# Designing an antibody Fv against a putative Se/S carrier protein

The target is a putative Se/S carrier protein-like domain-containing protein from Bacillota.

Target sequence: MDYYLFAARSVTHAQRMERLLSDAGISAKIRRAGATITERGCGYTLEIPRRHAARAMQACRAGGVLPVKVLFVSDDGMQEVEL

Starting Fv, numbered sequentially along each chain: VH: QVQLPESGPRLVKPSETLSLTCSVSGESVDDLIYAWTWIRQHPGKGLEWIGNIQVFGPPKYSPSLKTRLTISIDTSKNQFYLRLNSATAADTAVYYCARRYRLRVVIIGGQSRIDVWGQGTTVTVSS VL: DIVMTQSPLSLPVTPGEPASISCRSSQSLLSSDGYNDLDWYLQKPGQSPQLLIYLASNRASGVPDRFSGSGSGTYFTLKISRVEAEDVGVYYCMQDLTYPLTFGQGTKVEIK

Predicted starting complex, target first:
């Protein structure tokens, strides 16, 4: 199953994104980032199903709280989306 | 099955705006991993990248065209657009819309490539 | 801008024989993640281009294994081990490392 990770630099940043997603009807839980993501300066992630990712990004943009990085997870591994 | 038909006027007068639409079917233009791309091919010549747009990122334009060029996207219609102001005969070409896959390596394998092309539409700029 | 130079520009071939096309870039196409951002496209007569090879050496879905890509840095090669009549058309290399994306001039492959 393909999904995205919206990366945040702090728990506060992640909580603000989670609130914006919840207001848009998207349930996403804050998780501590894995070692690979932590090495890139991002401590927290929100897991977002592929089908919700566009709505999630729109909610973040409308709320002015953007992920530091967006990662795509698939059978091919974890790759950064170039925005 | 992803399809990218181009549409718009086939004849444009000099100094007017060249406007094309790419209608995307089989997937959504707001998918985060793709950039929606315009490429042209002048008569008897090779391929020239014009620009691309990702729905949540800034558009990217060829430096030679950027002062006249706008690429935009309408997610509600599942379309993206090309506008090239102040057309001249040098803009006569076949115009393709295309899908560009845009991912970078984090753990395994980077992937960036143009993997789906429209059938192309010829635009002639003449009086 | 990264200039892409193809050789030869015209390649008459006999079916069943091998063919080779080279592509040289004005700058290294090796990205920081260790991949060469060099793709190959084929434009068959009257058709739009189609992806053959990405990241220098990976065949796109549905591309026959007689096509292979190799190379690194500034010099890349597309090989067809046994040319078939359906392989005629114009082959383009393209760099996808940095904007603007740039293509080679094209190599026209035709049956002699």
């Amino acid at each position: 199953m393909d999904y995205y990770l919206f990366a945040a630099r702090s728990v506060t940043h992640a909580q603000r994104m989670e609130r914006l997603l919840s207001d848009a009807g998207i349930s996403a839980k804050i998780r501590r980032a894995g070692a690979t993501i932590t090495e890139r300066g991002c401590g927290y992630t929100l897991e977002i199903p592929r089908r919700h990712a566009a709505r999630a990004m729109q909610a973040c943009r409308a709320g002015g709280v953007l992920p530091v990085k967006v990662l795509f997870v698939s059978d091919d591994g974890m790759q950064e989306v170039e925005l | 099955q992803v399809q990218l038909p181009e549409s718009g006027p086939r004849l444009v007068k000099p100094s007017e705006t060249l406007s094309l639409t790419c209608s995307v079917s089989g997937e959504s233009v707001d998918d985060l991993i793709y950039a929606w791309t315009w490429i042209r091919q002048h008569p008897g010549k090779g391929l020239e990248w014009i620009g691309n747009i990702q729905v949540f990122g800034p558009p990217k334009y060829s430096p030679s065209l950027k002062t006249r060029l706008t690429i935009s996207i309408d997610t509600s219609k599942n379309q993206f657009y090309l506008r090239l102001n102040s057309a001249t005969a040098a803009d006569t070409a076949v115009y393709y819309c295309a899908r560009r896959y845009r991912l970078r390596v984090v753990i395994i394998g980077g992937q960036s490539r143009i993997d789906v092309w429209g059938q192309g539409t010829t635009v002639t700029v003449s009086s | 801008d990264i200039v892409m130079t193809q050789s030869p520009l015209s390649l008459p071939v006999t079916p069943g024989e091998p063919a080779s096309i080279s592509c040289r870039s004005s700058q290294s196409l090796l990205s920081s993640d260790g991949y060469n951002d060099l793709d190959w496209y084929l434009q068959k007569p009257g058709q739009s281009p189609q992806l053959l090879i990405y990241l220098a050496s990976n065949r796109a879905s549905g591309v026959p294994d007689r096509f292979s890509g190799s190379g690194s840095g500034t010099y890349f090669t597309l090989k067809i081990s046994r040319v078939e009549a359906e392989d005629v058309g114009v082959y383009y290399c393209m760099q996808d490392l940095t904007y603007p994306l740039t293509f080679g001039q094209g190599t026209k492959v035709e049956i002699k």

All structures and binding effects here are computed, not measured.

## The heavy-chain loops on the target's face

Problem: Heavy Leu103 rests against target Phe72, Gln79 and Val81. Would dropping heavy L103E from the panel mean missing a better binder?

Solution: No; predicted binding declines relative to the parent, here the starting design. No reliable pose emerges. A carboxylate probably suits these largely nonpolar neighbors poorly.

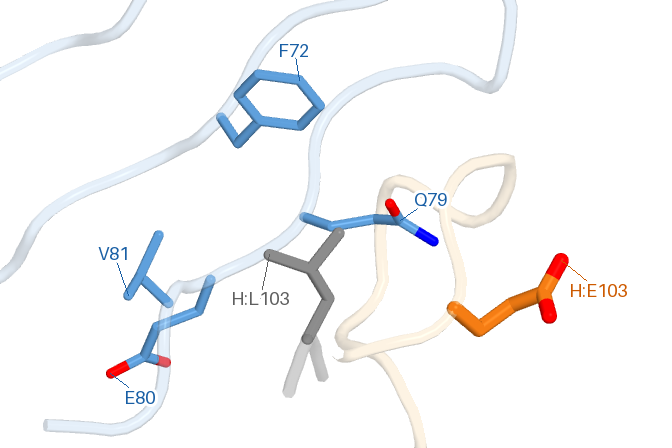
Heavy L103E laid onto the parent's pose near target Phe72, Gln79 and Val81, with the old side chain gray, the new orange and target residues blue. Each close-up shows one of several predicted models, with close polar atoms joined by dashes; the text follows the consensus of the predictions, so the two can differ.

Problem: Heavy Leu32 nestles against target Tyr4, Phe6 and Ala53, while heavy Val106 meets target Arg40, Gln79 and Glu80. What does heavy L32W+V106Y do to the complex?

Solution: It greatly weakens the modelled complex, leaving the pose uncertain. Either larger ring could crowd its site.

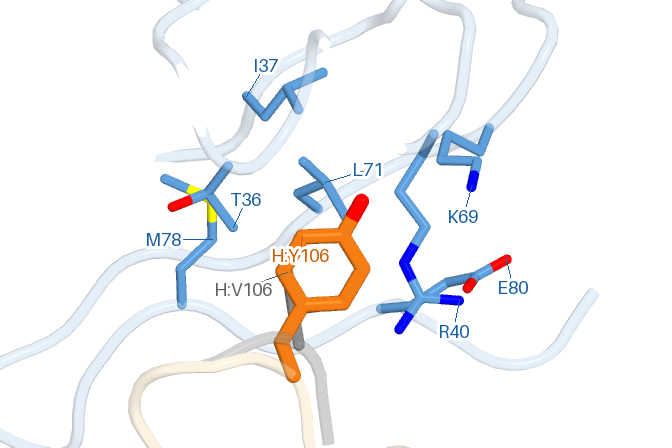
Heavy V106Y near target Arg40, Met78 and Glu80.

Problem: Heavy Phe56 lies on target helix residues Ala54, Met57 and Arg61. Heavy Arg102 pairs with target Glu82, and heavy Val106 contacts target Arg40, Gln79 and Glu80. Should I prioritize heavy F56M+R102S+V106K?

Solution: No; predicted binding falls, with no dependable pose. Losing the ring, losing the salt bridge or placing lysine near target Arg40 could each contribute.

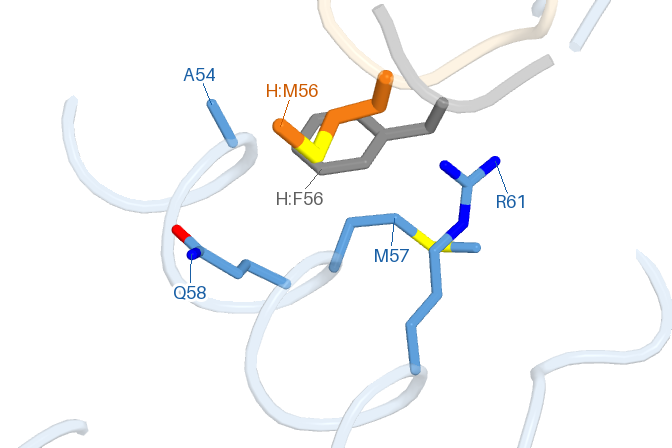
Heavy F56M near target Ala54, Met57 and Arg61.

Problem: Heavy Phe56 covers that helix, heavy Leu103 contacts target Phe72, Gln79 and Val81, and heavy Ile107 touches target Thr36 and pairs backbones with target Met78. Does heavy F56I+L103R+I107L weaken or strengthen association?

Solution: It weakens predicted association, and placement is uncertain. Charge at heavy 103 and loss of the ring are both suspects, though neither is isolated.

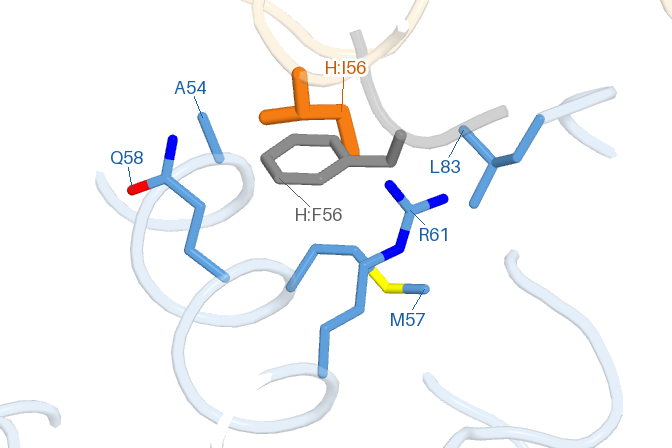
Heavy F56I near target Ala54, Met57 and Arg61.

## CDR-H2, CDR-H3 and the target's C-terminal stretch

Problem: Heavy Gly57 grazes target Leu83, and heavy Val105 has no lasting target contact. How does heavy G57K+V105S stack up against the parent?

Solution: Far ahead in predicted binding, so it becomes the parent. Heavy Lys57 lies against target Leu83 and hydrogen-bonds to the backbone of target Glu82, while heavy Ser105 brushes target Met78 and Gln79. Backbone pairing with target Met78 shifts from heavy Ile107 to Val106. Lysine's reach and positive charge plausibly suit this acidic tail, but the changes share the credit.

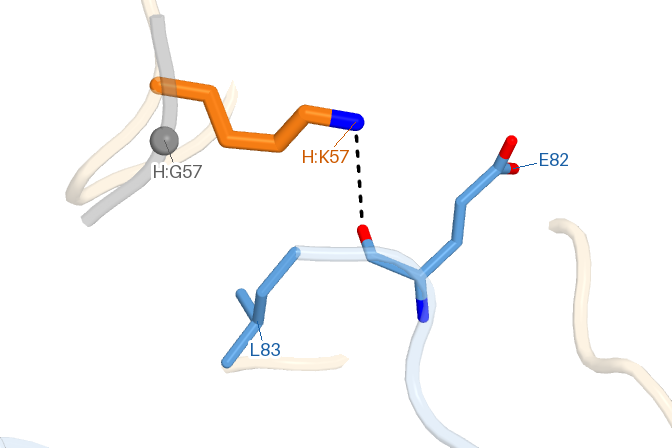
Heavy G57K beside target Glu82 and Leu83.

Problem: Heavy Leu103 now leans on target Gln79 and Val81. What's the verdict on heavy L103G?

Solution: Favorable: predicted binding improves, and this mutant becomes the parent. Glycine only skims target Gln79 and Glu80, but the backbones of heavy Leu32 and Ile33 gain hydrogen bonds to target Tyr4. Removing the side chain may let the loops settle differently, whereas glutamate kept the bulk and added charge.

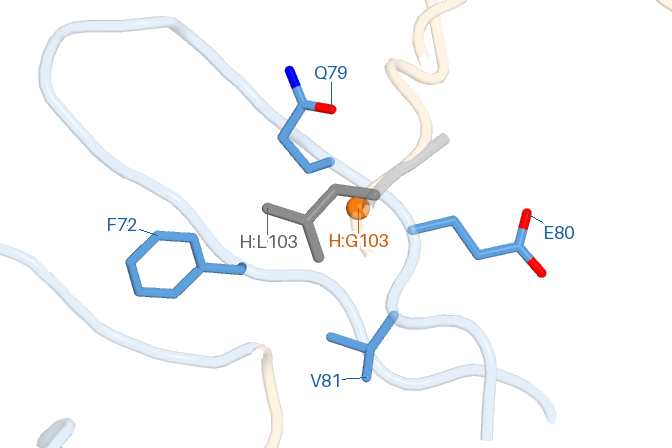
Heavy L103G near target Gln79, Glu80 and Val81.

Problem: Heavy Arg102 holds target Glu82 through a salt bridge and a backbone hydrogen bond. Heavy Ile108 and light Asp37 make no steady target contact. Would dropping heavy R102K+I108L plus light D37A mean missing a better binder?

Solution: Yes; it is predicted to bind better and becomes the parent. Lysine retains the salt bridge without the backbone bond, and the other new residues stay off the target. The contacts do not explain the gain.

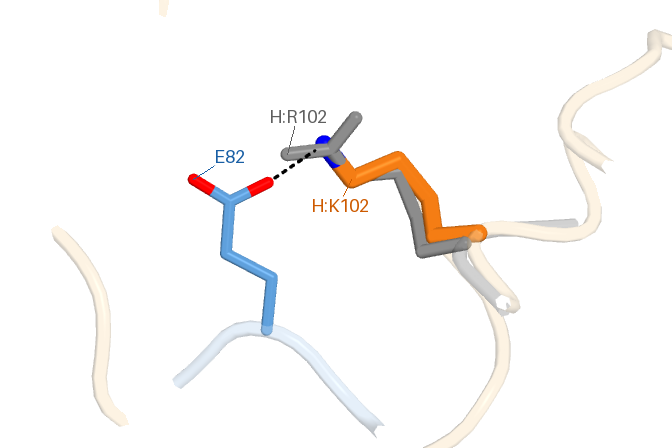
Heavy R102K beside target Glu82.

Problem: Heavy Ile33 touches target Tyr4, Phe72 and Val81, heavy Phe56 covers the target helix, and the backbone of heavy Ser105 bonds to target Gln79. What does heavy I33T+F56I+S105R do to the complex?

Solution: It sharply weakens the modelled complex, and no trustworthy pose remains. Shrinking the hydrophobic side chains may cost packing, although the arginine could also be responsible.

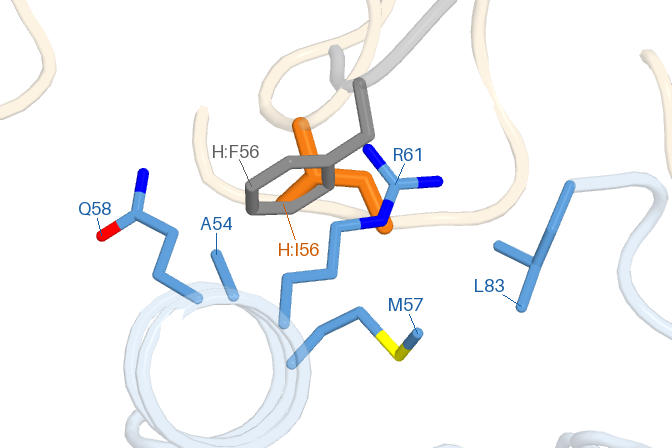
Heavy F56I near target Ala54, Met57, Gln58 and Arg61.

Problem: Heavy Gln54 bonds to the backbone of target Glu82, heavy Tyr101 rests on target Gln79, and heavy Lys102 pairs with target Glu82. Should I prioritize heavy Q54R+Y101F+K102R?

Solution: There is no particular reason to; predicted binding is about unchanged, and the parent stays. The arginines preserve the hydrogen bond and salt bridge, while phenylalanine also reaches target Phe72. The replacements apparently do much the same jobs.

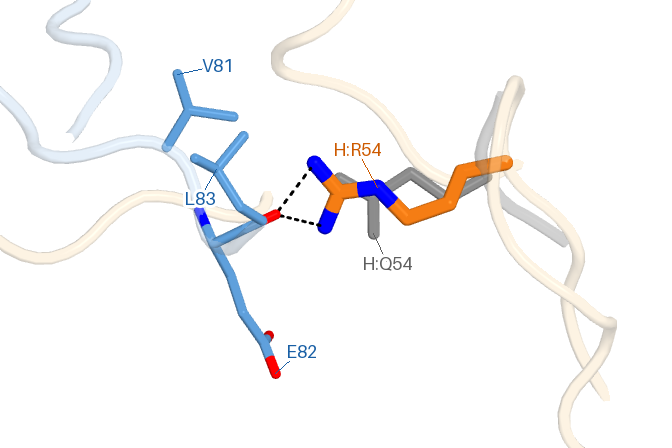
Heavy Q54R near target Val81, Glu82 and Leu83.

Problem: Heavy Lys102 pairs with target Glu82, heavy Ser105 bonds through its backbone to target Gln79, and light Asp96 has no steady target contact. Does heavy K102R+S105N plus light D96G weaken or strengthen association?

Solution: Neither appreciably, in the prediction, so the parent stays. Both interactions survive, and light Gly96 remains off the target. Asparagine adds packing on target Gln79, perhaps offset by heavy Arg104 losing its backbone bond there.

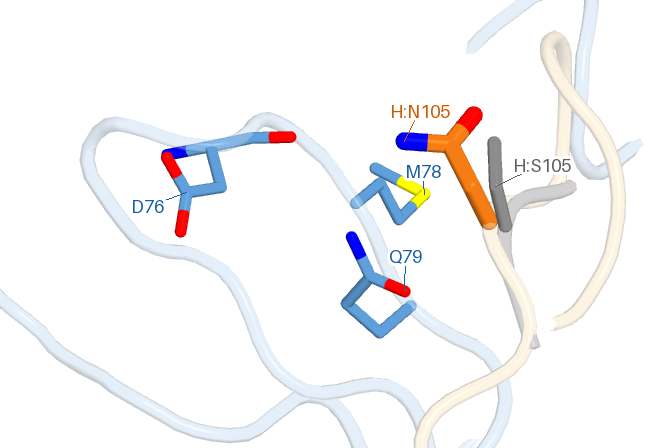
Heavy S105N near target Asp76, Met78 and Gln79.

## CDR-H1 and the contacts around target Gln79

Problem: Heavy Leu32 sits against target Tyr4, Phe6 and Ala53, its backbone bonded to Tyr4. Heavy Ser105 and Gln111 both contact target Gln79. How does heavy L32F+S105I+Q111I stack up against the parent?

Solution: Far behind in predicted binding. Phenylalanine reaches further, to target residues including Met57, Val70 and Leu83, but loses the backbone bond. Heavy Ile105 and Arg104 lose their bonds to target Gln79, which heavy Ile111 hardly reaches. The broader packing and a new bond from heavy Tyr101 to target Gln79 apparently cannot compensate.

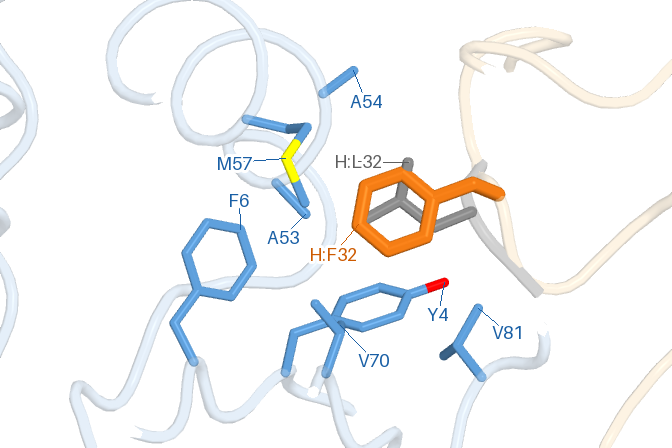
Heavy L32F among target Tyr4, Phe6, Ala53, Met57 and Val70.

Problem: Heavy Asp31 hydrogen-bonds to target Tyr4 and forms a salt bridge with target Arg50. What's the verdict on heavy D31H?

Solution: Unfavorable, with much weaker predicted binding. Histidine still touches and hydrogen-bonds to target Arg50, but the salt bridge and the Tyr4 bond disappear. This isolated change suggests that the carboxylate matters for both.

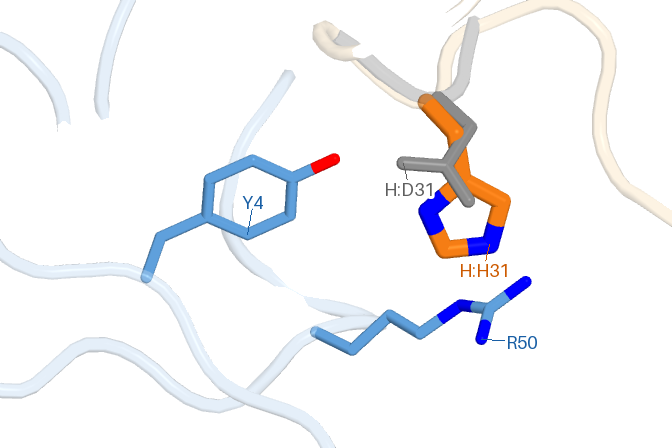
Heavy D31H beside target Tyr4 and Arg50.

Problem: Heavy Tyr101 and Gln111 both rest on target Gln79. Would dropping heavy Y101F+Q111R mean missing a better binder?

Solution: No; it is predicted to bind about the same, so the parent stays. Phenylalanine again adds contact with target Phe72, while arginine merely brushes target Glu82. The tyrosine hydroxyl appears dispensable.

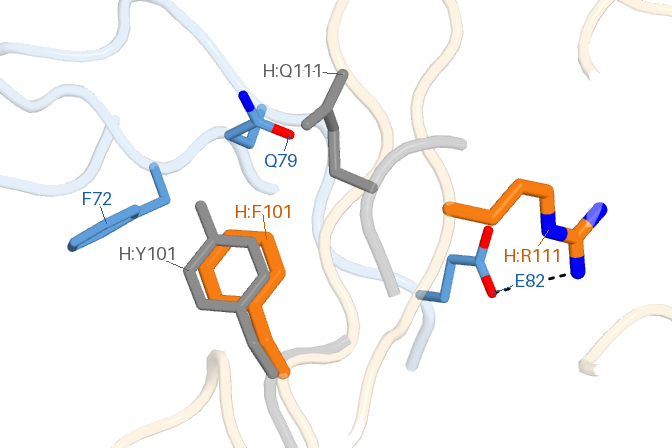
Heavy Y101F+Q111R near target Phe72, Gln79 and Glu82.

Problem: Heavy Leu32 occupies its site at target Tyr4, Phe6 and Ala53, and heavy Tyr34 grazes target Arg50. Heavy Arg104 bonds through its backbone to target Gln79 and Glu80, and forms a salt bridge with the latter. What does heavy L32I+Y34W+R104Y do to the complex?

Solution: It greatly weakens the modelled complex. Isoleucine loses contact with target Phe6 and the backbone bond to target Tyr4, while tryptophan makes no lasting contact. Heavy Tyr104 keeps backbone pairing with target Glu80 but loses the salt bridge and the Gln79 bond. Altered shape and lost charge may both contribute.

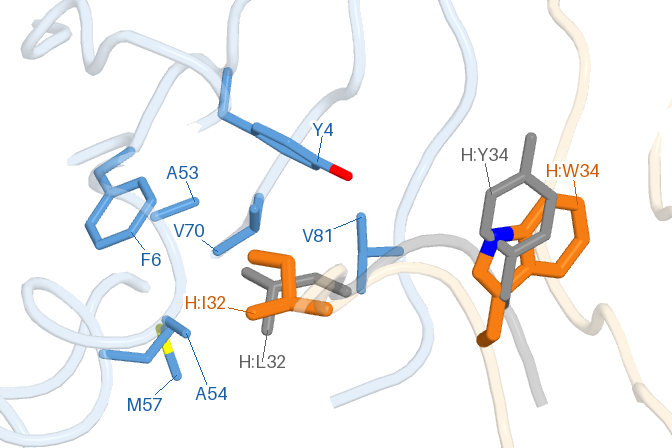
Heavy L32I+Y34W with target Tyr4, Phe6, Ala53 and Ala54.

Problem: Heavy Leu32 contacts target Tyr4, Phe6 and Ala53, heavy Phe56 covers the target helix, and heavy Gln111 touches target Gln79. Should I prioritize heavy L32G+F56L+Q111L?

Solution: No; predicted binding falls steeply, and no pose is convincing. Removing the leucine side chain and the ring probably strips away hydrophobic packing, though their separate effects are unknown.

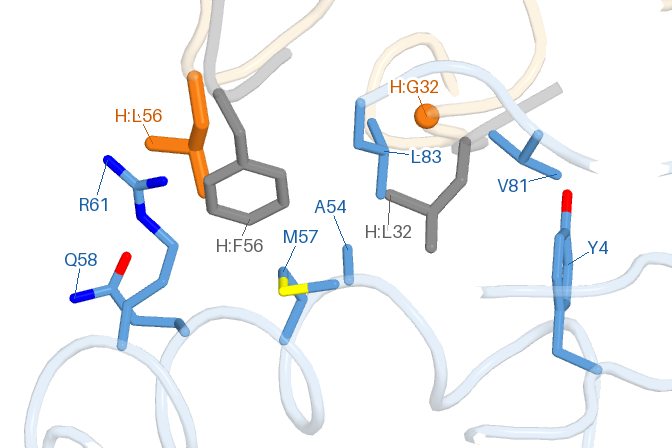
Heavy L32G+F56L laid onto the parent's pose near target Tyr4, Ala54, Met57 and Arg61.

## What the target wants from a binder

The best design carries heavy G57K+R102K+L103G+V105S+I108L plus light D37A. It has a confidently modelled interface and is predicted to bind far better than the start.

Final sequence: VH: QVQLPESGPRLVKPSETLSLTCSVSGESVDDLIYAWTWIRQHPGKGLEWIGNIQVFKPPKYSPSLKTRLTISIDTSKNQFYLRLNSATAADTAVYYCARRYKGRSVILGGQSRIDVWGQGTTVTVSS VL: DIVMTQSPLSLPVTPGEPASISCRSSQSLLSSDGYNALDWYLQKPGQSPQLLIYLASNRASGVPDRFSGSGSGTYFTLKISRVEAEDVGVYYCMQDLTYPLTFGQGTKVEIK

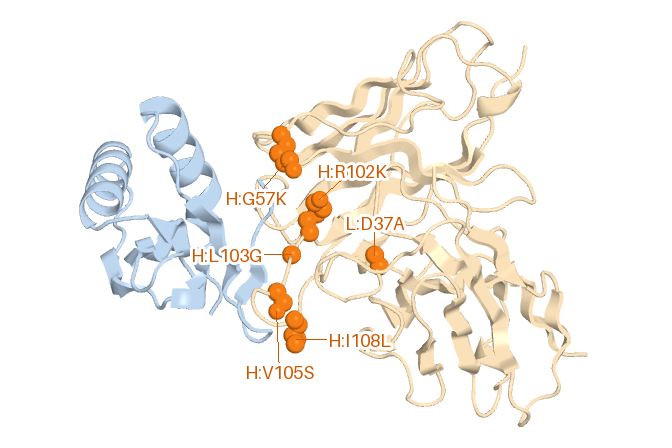
The final complex, with the target pale blue, the binder pale orange and side chains that differ from the start as orange spheres.

The heavy chain carries the interface. In CDR-H1, the predictions favor Asp31 facing target Tyr4 and Arg50, with hydrophobic Leu32 and Ile33 against target Tyr4, Phe6 and Phe72. In CDR-H2, they favor aromatic Phe56 on the target helix and Lys57 beside target Leu83. Every mutant replacing heavy Leu32 or Phe56 fares worse, though always alongside other changes.

In CDR-H3, the predictions favor lysine or arginine at 102 for target Glu82, Arg104 for target Glu80, and glycine at 103. A small polar residue suits heavy 105, within a stretch whose backbone bonds to target Met78 through Glu80. Either tyrosine or phenylalanine serves at heavy 101.

The predictions argue against losing the carboxylate at heavy 31, putting charge at heavy 103, or adding bulk at heavy 32 at the expense of its backbone hydrogen bond.